# Redesigning a nanobody against an isochorismatase-like protein

The starting design was a 112-residue nanobody whose CDR loops and framework both rested against the target, an isochorismatase-like domain-containing protein from Methanosarcinales. All structures and binding outcomes here came from computer prediction, with nothing measured experimentally.

Target: MTKINGNSTAFIIVDAQNFVLHENGFGAGWGAWKFAQEKDMVKRTAKAIERFRAAKIPVIFVVMELRPQISQALNNNLPNIDFWKPIKEMDFTQISHEEGEFQGRIIDEFKPHPEDLIVAKHHTMSGFHNTDLDRILMALHCDTLLFGGAVTNLCVEGTVRGAFDRGYNCVVLSDCVASISKEAQNFATDVIFPMLGKVCTSEELEIS

Starting nanobody: EVQLVESGGGLVQAGGSLRLSCVASGIDLSKKSIAWYRQPPGNERDWVATIFGRSANYADSVKGRFTVSRDNAKNTLYLQMNSLEPEDTATYYCWDAPKKIWGQGTLVTVSS

In silico complex, binder last:
Amino acid sequence: MTKINGNSTAFIIVDAQNFVLHENGFGAGWGAWKFAQEKDMVKRTAKAIERFRAAKIPVIFVVMELRPQISQALNNNLPNIDFWKPIKEMDFTQISHEEGEFQGRIIDEFKPHPEDLIVAKHHTMSGFHNTDLDRILMALHCDTLLFGGAVTNLCVEGTVRGAFDRGYNCVVLSDCVASISKEAQNFATDVIFPMLGKVCTSEELEIS
Amino acid sequence: EVQLVESGGGLVQAGGSLRLSCVASGIDLSKKSIAWYRQPPGNERDWVATIFGRSANYADSVKGRFTVSRDNAKNTLYLQMNSLEPEDTATYYCWDAPKKIWGQGTLVTVSS
């Protein structure tokens, strides 16, 4: 059992949006939505969200901002490699407003509540890079962060590394994160995250 | 105001081919991702394929056998189904995820 103090803990859910976690997302070809389905990640995370809300633990969604003009301009900063091709080939100014809203929306299964916090990032790995996240966590008096979301070895890992660099106690919920493959998932959960904090399942948490 | 109408279903022998159509009104398919799903008898709906822009993704069970395409002039989505198997028997739907709108479906029955 991993012990946390519920009064100084927040749950950070990274990029749990349709563009990466829905079969109709722009990034569906990466395969994270399918990997998440195979390990039941969405159901396990939804259950964890309910538990943490009941314990008065703040739930913070870190989201990729997909507004047309900003997203289109920032695509130039992404490297010309196969991994980024689905995003770099998008003309965000030519997709419909409703499509853009769908792609940027947090997946329905997580049922965002009005009291949940949303922090937007712009084509970056870390939820801390040029966002209000650190300031919000300071205002909430958090010293411990629980992590979920996608992609485990990219935006989740970038955010965990950002939290480590800022002195937060990091706990990665291995059942609440999804990568694009077992190899990428296991390297992050078995090798990288244990160097940055603790790794456990959401059910292995003891809240005090 | 948004409508999706599927057609082209029918009875076919295993190994055969069918082409399904989904005609859209009230939305511009050239500016959206749109998908094919199928619902086998007595089961939940399964994702089949999604097209967005010039790119398409397929479920593993249909990859290499099914091809999704679009005719923007007719605002129509197609699903070309080749090498059909009895497990492909289902009602096929097109789906607009942003508006959460299903078509009425077209039944495909593959006999052995």
């Amino acid at each position: 059992m991993t012990k946390i103090n519920g009064n100084s803990t927040a749950f950070i859910i990274v990029d749990a949006q349709n563009f990466v976690l829905h079969e109709n997302g722009f990034g569906a070809g990466w395969g994270a939505w399918k990997f998440a389905q195979e390990k039941d990640m969405v159901k396990r995370t939804a259950k964890a969200i309910e538990r943490f809300r009941a314990a008065k633990i703040p739930v913070i969604f870190v989201v990729m901002e997909l507004r047309p003009q900003i997203s289109q301009a920032l695509n130039n900063n992404l490297p010309n490699i196969d991994f980024w091709k689905p995003i770099k080939e998008m003309d965000f100014t030519q997709i419909s407003h409703e499509e853009g809203e769908f792609q940027g929306r947090i997946i329905d299964e997580f049922k965002p509540h009005p009291e949940d916090l949303i922090v937007a990032k712009h084509h970056t790995m870390s939820g801390f890079h040029n966002t209000d996240l650190d300031r919000i966590l300071m205002a909430l008096h958090c010293d411990t962060l629980l992590f979920g979301g996608a992609v485990t070895n990219l935006c989740v890992e970038g955010t965990v590394r950002g939290a480590f660099d800022r002195g937060y106690n990091c706990v990665v919920l291995s059942d609440c994160v999804a990568s694009i493959s077992k190899e990428a998932q296991n390297f992050a959960t078995d090798v990288i995250f244990p160097m940055l904090g603790k790794v456990c399942t959401s059910e292995e948490l003891e809240i005090s | 105001e948004v409508q999706l109408v599927e057609s082209g279903g029918g009875l076919v022998q295993a190994g055969g081919s069918l082409r399904l159509s989904c005609v859209a009104s009230g939305i511009d398919l050239s500016k959206k991702s749109i998908a094919w799903y199928r619902q086998p008898p007595g089961n939940e709906r399964d994702w089949v394929a999604t097209i967005f822009g010039r790119s398409a993704n397929y479920a593993d069970s249909v990859k290499g056998r099914f091809t999704v395409s679009r005719d923007n002039a007719k605002n129509t989505l197609y699903l070309q189904m080749n090498s059909l198997e009895p497990e492909d028997t289902a009602t096929y739907y097109c789906w607009d995820a942003p508006k959460k709108i299903w078509g009425q479906g077209t039944l495909v029955t593959v006999s052995s």

Numbering runs sequentially along each chain, without an antibody scheme. CDR1 lay along target Ser96, Glu98 and Glu99, while CDR3 reached Glu98, Glu99 and Phe102. In CDR2, Thr50 hydrogen-bonded to target Asn24. Framework residues Tyr37 and Trp47 pressed against target Glu23, and Asp60 formed a salt bridge with target Lys34.

Each step mutated the working design, the best nanobody so far, and was compared with it.

## 1. Lys32Tyr and Lys99Asn

Lys32 in CDR1 and Lys99 in CDR3 each formed a salt bridge with target Glu98. Replacing them was predicted to strengthen binding, and this became the working design.

Tyr32 packed against target Ser96 and hydrogen-bonded to Glu98, which Asn99 only grazed. Nanobody Lys100 also lost its salt bridge to target Asp108. A ring offering both packing and a hydrogen bond may have outweighed the lost charge pairs, though neither mutation was tested alone.

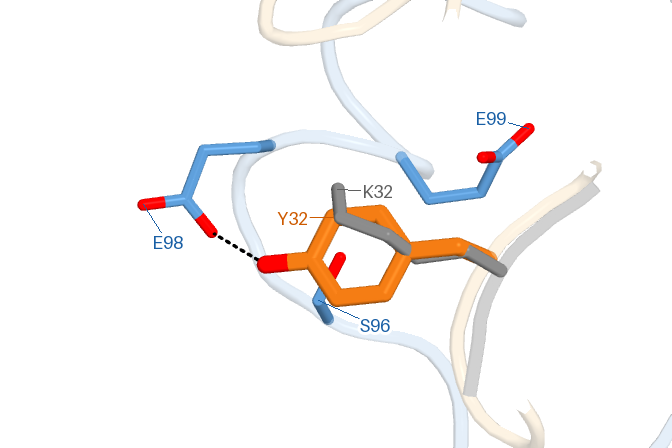
Lys32Tyr near target Ser96, Glu98 and Glu99, with the old side chain gray, the new one orange and target residues blue. Dashes in these pictures mark polar contacts in a single prediction; the description keeps to bonds found in a majority of the models.

## 2. Thr50Tyr and Asn99Lys

Thr50 packed against target Asn24 and hydrogen-bonded to it, while Asn99 brushed Glu98. The variant ranked far lower and was dropped.

Tyr50 bonded to the backbone of target Asn24 and packed on Asn24 and Gly25, and Lys99 regained its salt bridge. These contacts did not explain the decline. Since lysine merely restored the original residue, the bulky tyrosine was the likelier cause.

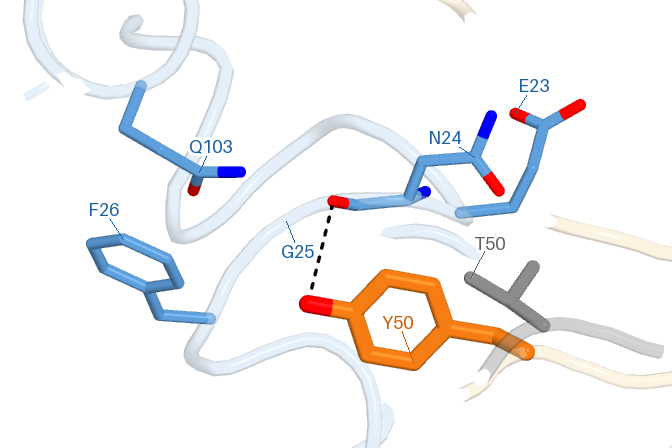
Thr50Tyr beside target Glu23, Asn24, Gly25 and Phe26.

## 3. Ser33Lys and Trp95Leu

Ser33 in CDR1 hydrogen-bonded to target Glu99, including through its own backbone. Trp95 in CDR3 only skimmed target Asn24. Computed binding went down sharply.

No reliable pose emerged. Lysine complements glutamate in charge, but may have been too long here, and losing tryptophan could have loosened the nanobody's own packing.

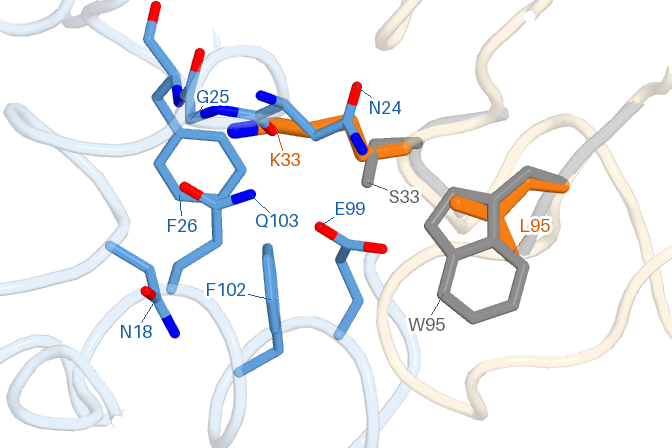
Ser33Lys and Trp95Leu overlaid on the earlier pose, near target Asn24, Glu99 and Phe102.

## 4. Ser33Ile and Pro98Ile

Ser33 bonded to target Glu99, and Pro98 in CDR3 lay against target Glu98, Glu99 and Phe102. The two isoleucines were predicted to weaken binding greatly.

The nanobody could not be placed with confidence. Isoleucine lacks serine's hydroxyl, and two branched side chains may have crowded Glu99.

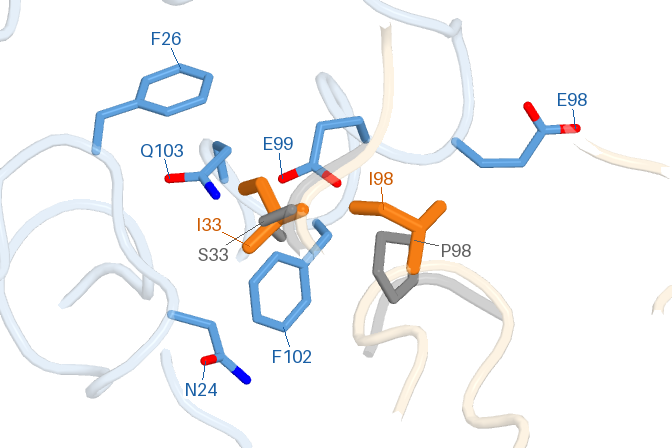
Ser33Ile and Pro98Ile on the earlier pose, with target Glu98, Glu99 and Phe102.

## 5. Tyr32Leu and Pro98Lys

Tyr32 touched target Ser96 and bonded to Glu98, while Pro98 sat against the helix carrying Glu98 and Phe102. This pair ranked much lower.

Its binding mode was uncertain. Leucine could not supply tyrosine's hydrogen bond, and lysine may have needed more room than proline left.

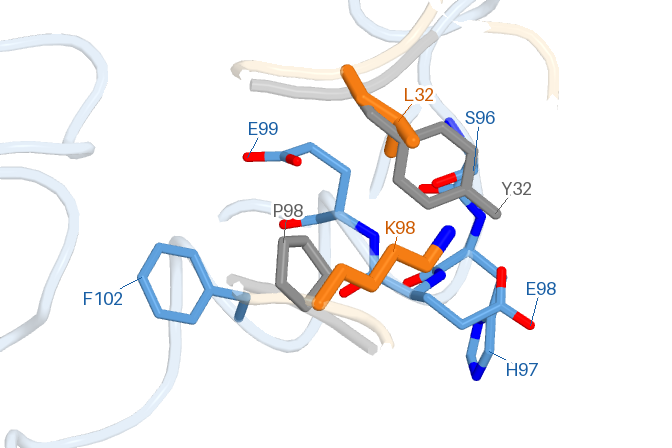
Tyr32Leu and Pro98Lys on the earlier pose, beside target Ser96, Glu98 and Glu99.

## 6. Ser55Ala and Pro98His

Ser55 in CDR2 had no consistent target partner, whereas Pro98 had Glu98, Glu99 and Phe102. The mutations were predicted to diminish binding severely.

No dependable complex formed in the prediction. With so little changed at 55, histidine's bulk against the target helix seemed the more plausible problem.

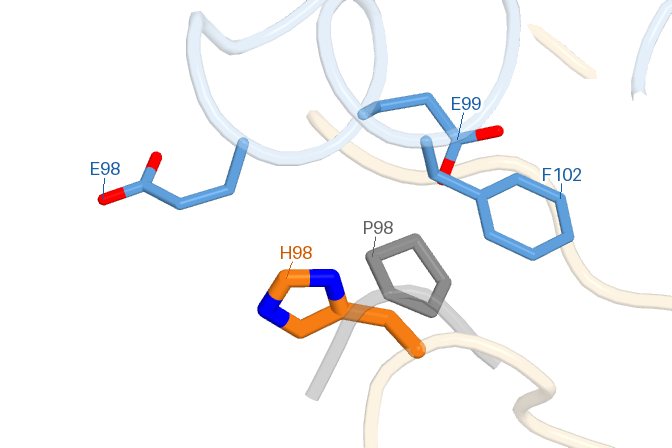
Pro98His next to target Glu98, Glu99 and Phe102.

## 7. Thr50Val, Arg54Ile and Trp95Glu

Thr50 hydrogen-bonded to target Asn24, Trp95 grazed the same residue, and Arg54 in CDR2 made no lasting contact. Computed binding fell steeply.

The pose was unresolved. Valine keeps threonine's shape without its hydroxyl, which may have mattered, but exchanging a large aromatic for an acid at 95 could also have been responsible.

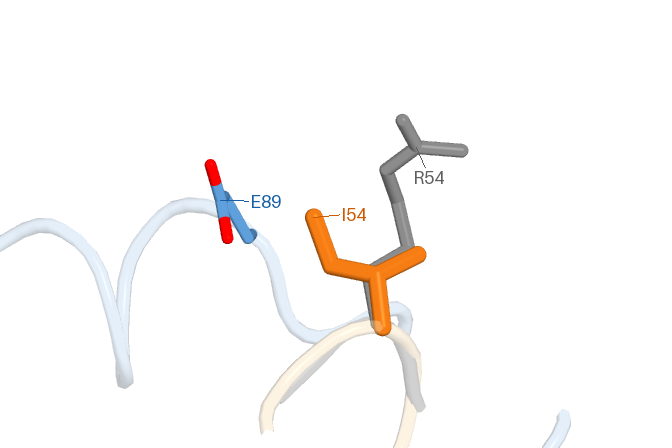
Arg54Ile on the earlier pose, near target Glu89.

## 8. Ser33Asp and Phe52Lys

Ser33 bonded to target Glu99. Phe52 in CDR2 nestled against target Phe26, Met90, Ile95 and Glu99, a mostly hydrophobic patch. The variant ranked far below the working design.

It found no convincing placement. Aspartate would have faced a like charge, while lysine would have brought a charge into greasy surroundings.

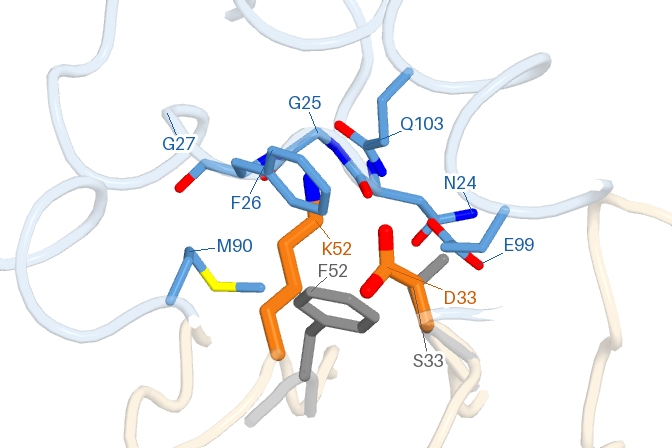
Ser33Asp and Phe52Lys on the earlier pose, among target Phe26, Met90 and Glu99.

## 9. Asn57Tyr and Ala97Leu

Asn57 in CDR2 lightly touched target Ala28 and Gly29, and Ala97 in CDR3 packed on Phe102. Enlarging both was predicted to weaken binding substantially.

No trustworthy pose remained. Leucine suits a phenylalanine neighbor chemically, but alanine may already have filled the space.

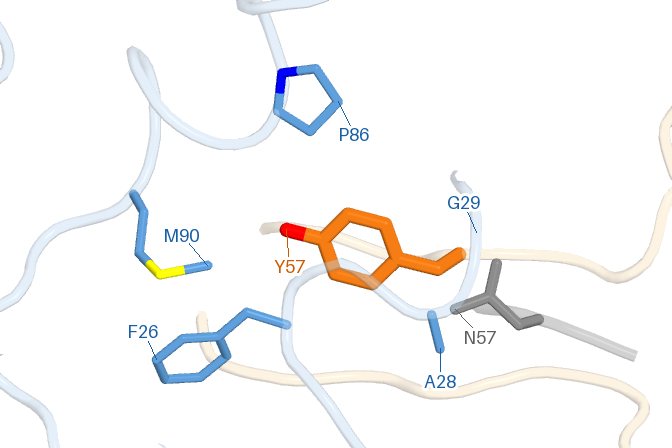
Asn57Tyr near target Phe26, Ala28 and Gly29.

## 10. Ser33Met and Phe52Leu

Ser33 held target Glu99, and Phe52 covered the patch around target Phe26. Computed binding dropped a long way.

The interface could not be modelled reliably. Methionine removed a hydroxyl, and leucine, although hydrophobic, may have covered the patch less well than a flat ring.

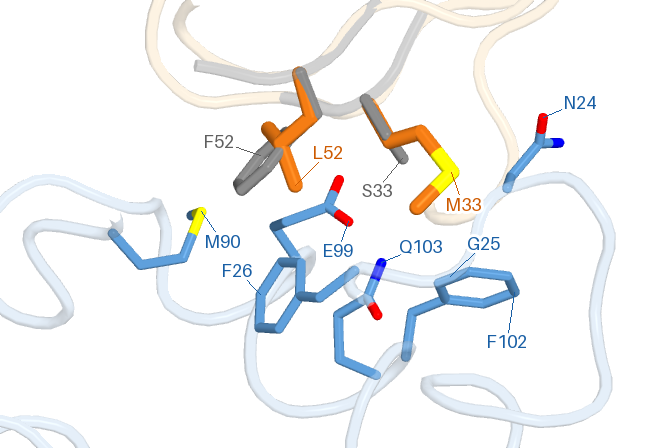
Ser33Met and Phe52Leu on the earlier pose, with target Phe26, Met90 and Glu99.

## 11. Phe52Glu and Asn57Phe

Phe52 packed on target Phe26, Met90, Ile95 and Glu99, while Asn57 skimmed Ala28 and Gly29. The result ranked much lower.

Its orientation was uncertain. Glutamate at 52 would have met both nonpolar surface and another acid, and a ring at 57 apparently offered no substitute.

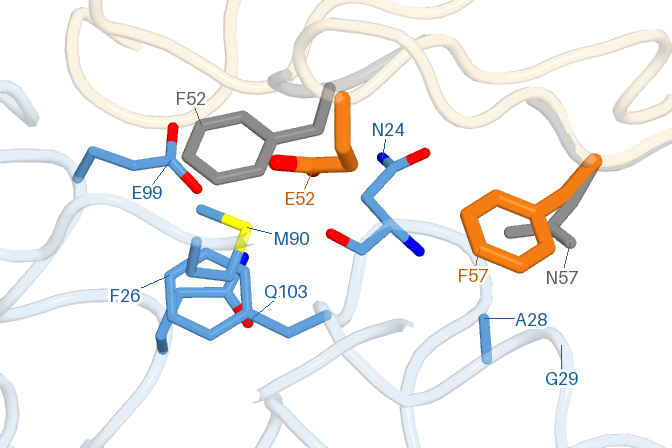
Phe52Glu and Asn57Phe on the earlier pose, near target Phe26, Ala28, Met90 and Glu99.

## 12. Ser33Arg and Phe52Leu

Both original side chains met target Glu99, serine by hydrogen bonding and phenylalanine by packing. Their replacement was predicted to diminish binding greatly.

No clear pose resulted. Arginine could in principle pair with Glu99, but did not rescue a design carrying Leu52, and its size may have added a problem.

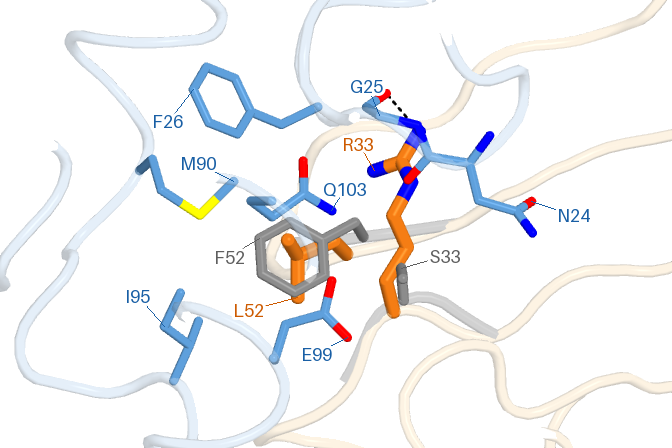
Ser33Arg and Phe52Leu beside target Phe26, Met90, Ile95 and Glu99.

## 13. Ser33Asn and Lys100Arg

Ser33 bonded to target Glu99, and Lys100 in CDR3 made only glancing contact with target Asp108. Computed binding went far down.

Although both mutations were conservative, no credible pose survived. Even asparagine may have been too large at 33, though arginine could not be cleared of blame.

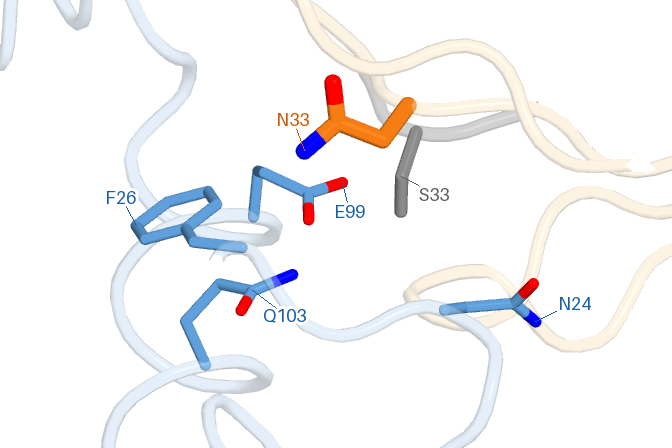
Ser33Asn on the earlier pose, near target Asn24, Phe26 and Glu99.

## 14. Arg54His and Lys100Tyr

Arg54 had no persistent target contact, and Lys100 just reached target Asp108. The variant ranked far lower.

The nanobody shifted position, with His54 still unengaged and Tyr100 brushing target Arg105 and Asp108. These contacts explained little, although losing two positive charges may have hurt against a glutamate-rich site.

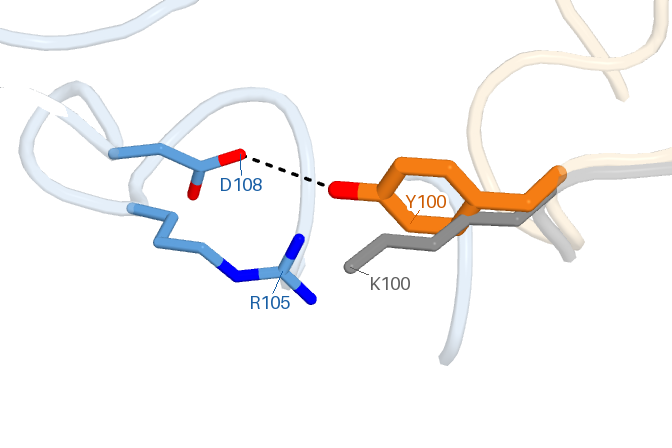
Lys100Tyr near target Arg105 and Asp108.

## 15. Tyr32Ser and Ala97Tyr

Tyr32 engaged target Ser96 and Glu98, and Ala97 rested on target Phe102. These mutations were predicted to weaken binding severely.

The complex had no well-defined arrangement. Serine probably gave up useful packing, while tyrosine at 97 may have collided with the target.

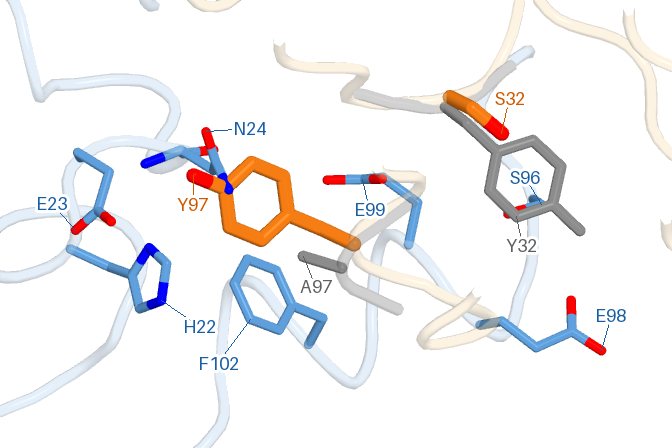
Tyr32Ser and Ala97Tyr on the earlier pose, with target Ser96, Glu98 and Phe102.

## 16. Ala56Ile and Pro98Ala

Ala56 in CDR2 had no regular target partner, while Pro98 packed on target Glu98, Glu99 and Phe102. Computed binding went up, making this the new working design.

Ile56 stayed clear of the target, and Ala98 kept contact with Glu99 and Phe102. Elsewhere, Tyr32 gained a hydrogen bond to target Ser96, Ser33 packed on target Asn24, and Thr50 bonded to the backbone of target Glu23. A smaller residue at 98 may have let the nanobody settle closer, consistent with the declines seen with larger ones. An indirect contribution from Ile56 remained possible.

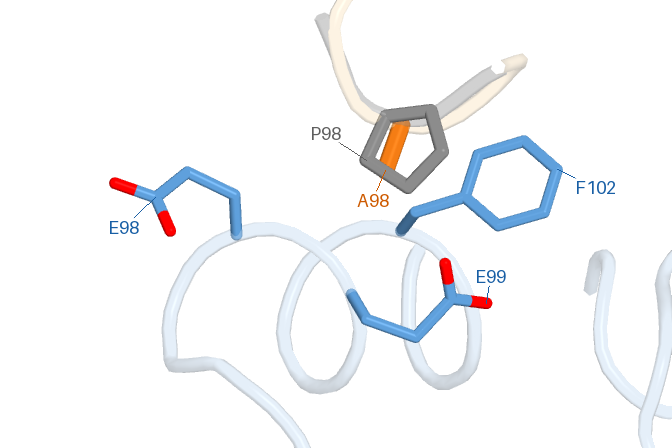
Pro98Ala against target Glu98, Glu99 and Phe102.

## 17. Ile34Met, Ser55Ile and Asn99Lys

Neither Ile34 in CDR1 nor Ser55 consistently touched the target, and Asn99 only grazed target Glu98. The trio was predicted to boost binding and was carried forward.

Ile55 packed on target Phe26, Pro86 and Met90, extending the hydrophobic contact beside nanobody Phe52. Lys99 packed against Glu98 and restored the salt bridge, while Met34 made no steady contact. These gains plausibly outweighed the costs: Ser33 lost its contacts with target Asn24, Ala98 left target Phe102, and Lys100 approached the like charge of target Arg105. No single mutation could be credited.

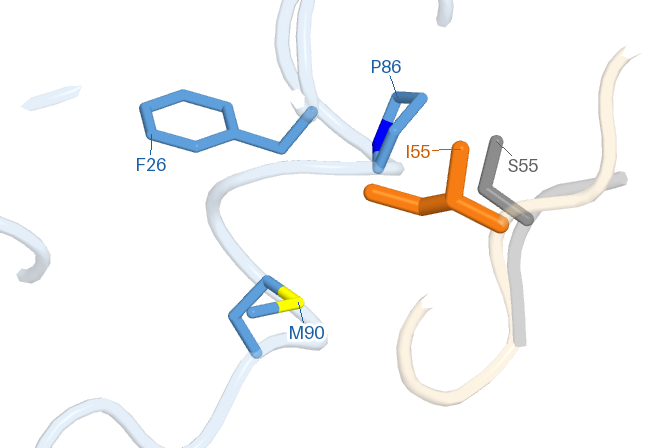
Ser55Ile beside target Phe26, Pro86 and Met90.

## 18. Phe52Tyr and Lys100Arg

Phe52 now touched target Phe26, Met90, Ile95, Glu99 and Gln103, and Lys100 sat near target Arg105. The variant ranked much lower and was discarded.

No reliable pose was found. Tyrosine's hydroxyl may not have fitted the snug patch, but Arg100 had also accompanied the decline in step 13, so either could have been responsible.

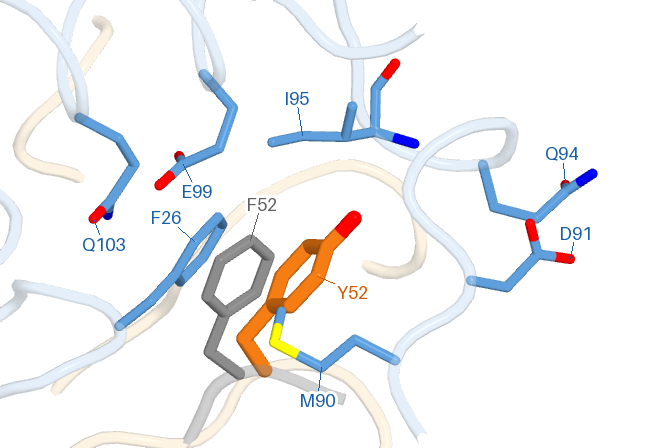
Phe52Tyr on the earlier pose, among target Phe26, Met90, Ile95 and Glu99.

## What this target wants from a binder

The best design came from step 17 and ranked far higher than the start, with a confidently predicted interface. It carried Lys32Tyr, Ile34Met, Ser55Ile, Ala56Ile and Pro98Ala, with position 99 back to lysine.

Final nanobody: EVQLVESGGGLVQAGGSLRLSCVASGIDLSKYSMAWYRQPPGNERDWVATIFGRIINYADSVKGRFTVSRDNAKNTLYLQMNSLEPEDTATYYCWDAAKKIWGQGTLVTVSS

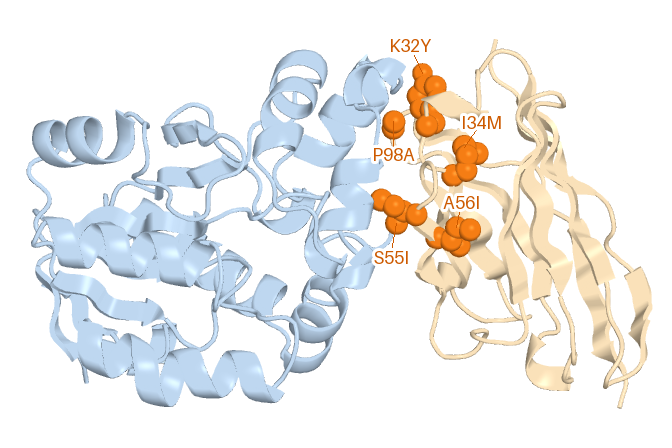
The final complex, with the target pale blue, the nanobody pale orange and side chains that differ from the start as orange spheres.

The predictions favored hydrophobic cover over target Phe26 and Met90, supplied by phenylalanine at nanobody position 52 and isoleucine at 55. They favored small hydroxyl-bearing residues at 33 and 50, bonding to target Glu99 and Asn24 respectively, and alanines at 97 and 98 against the helix carrying Glu99 and Phe102. Target Glu98 was served by Tyr32 and Lys99, while framework Tyr37, Trp47 and Asp60 kept their contacts with target Glu23, Trp33 and Lys34.

The changes to avoid, by these predictions, were extra bulk at 33, 50, 97 or 98, loss of the hydroxyl at 50 or the ring at 32, and replacement of Phe52. Because mutations always came in groups, these preferences remained inferences from recurring patterns.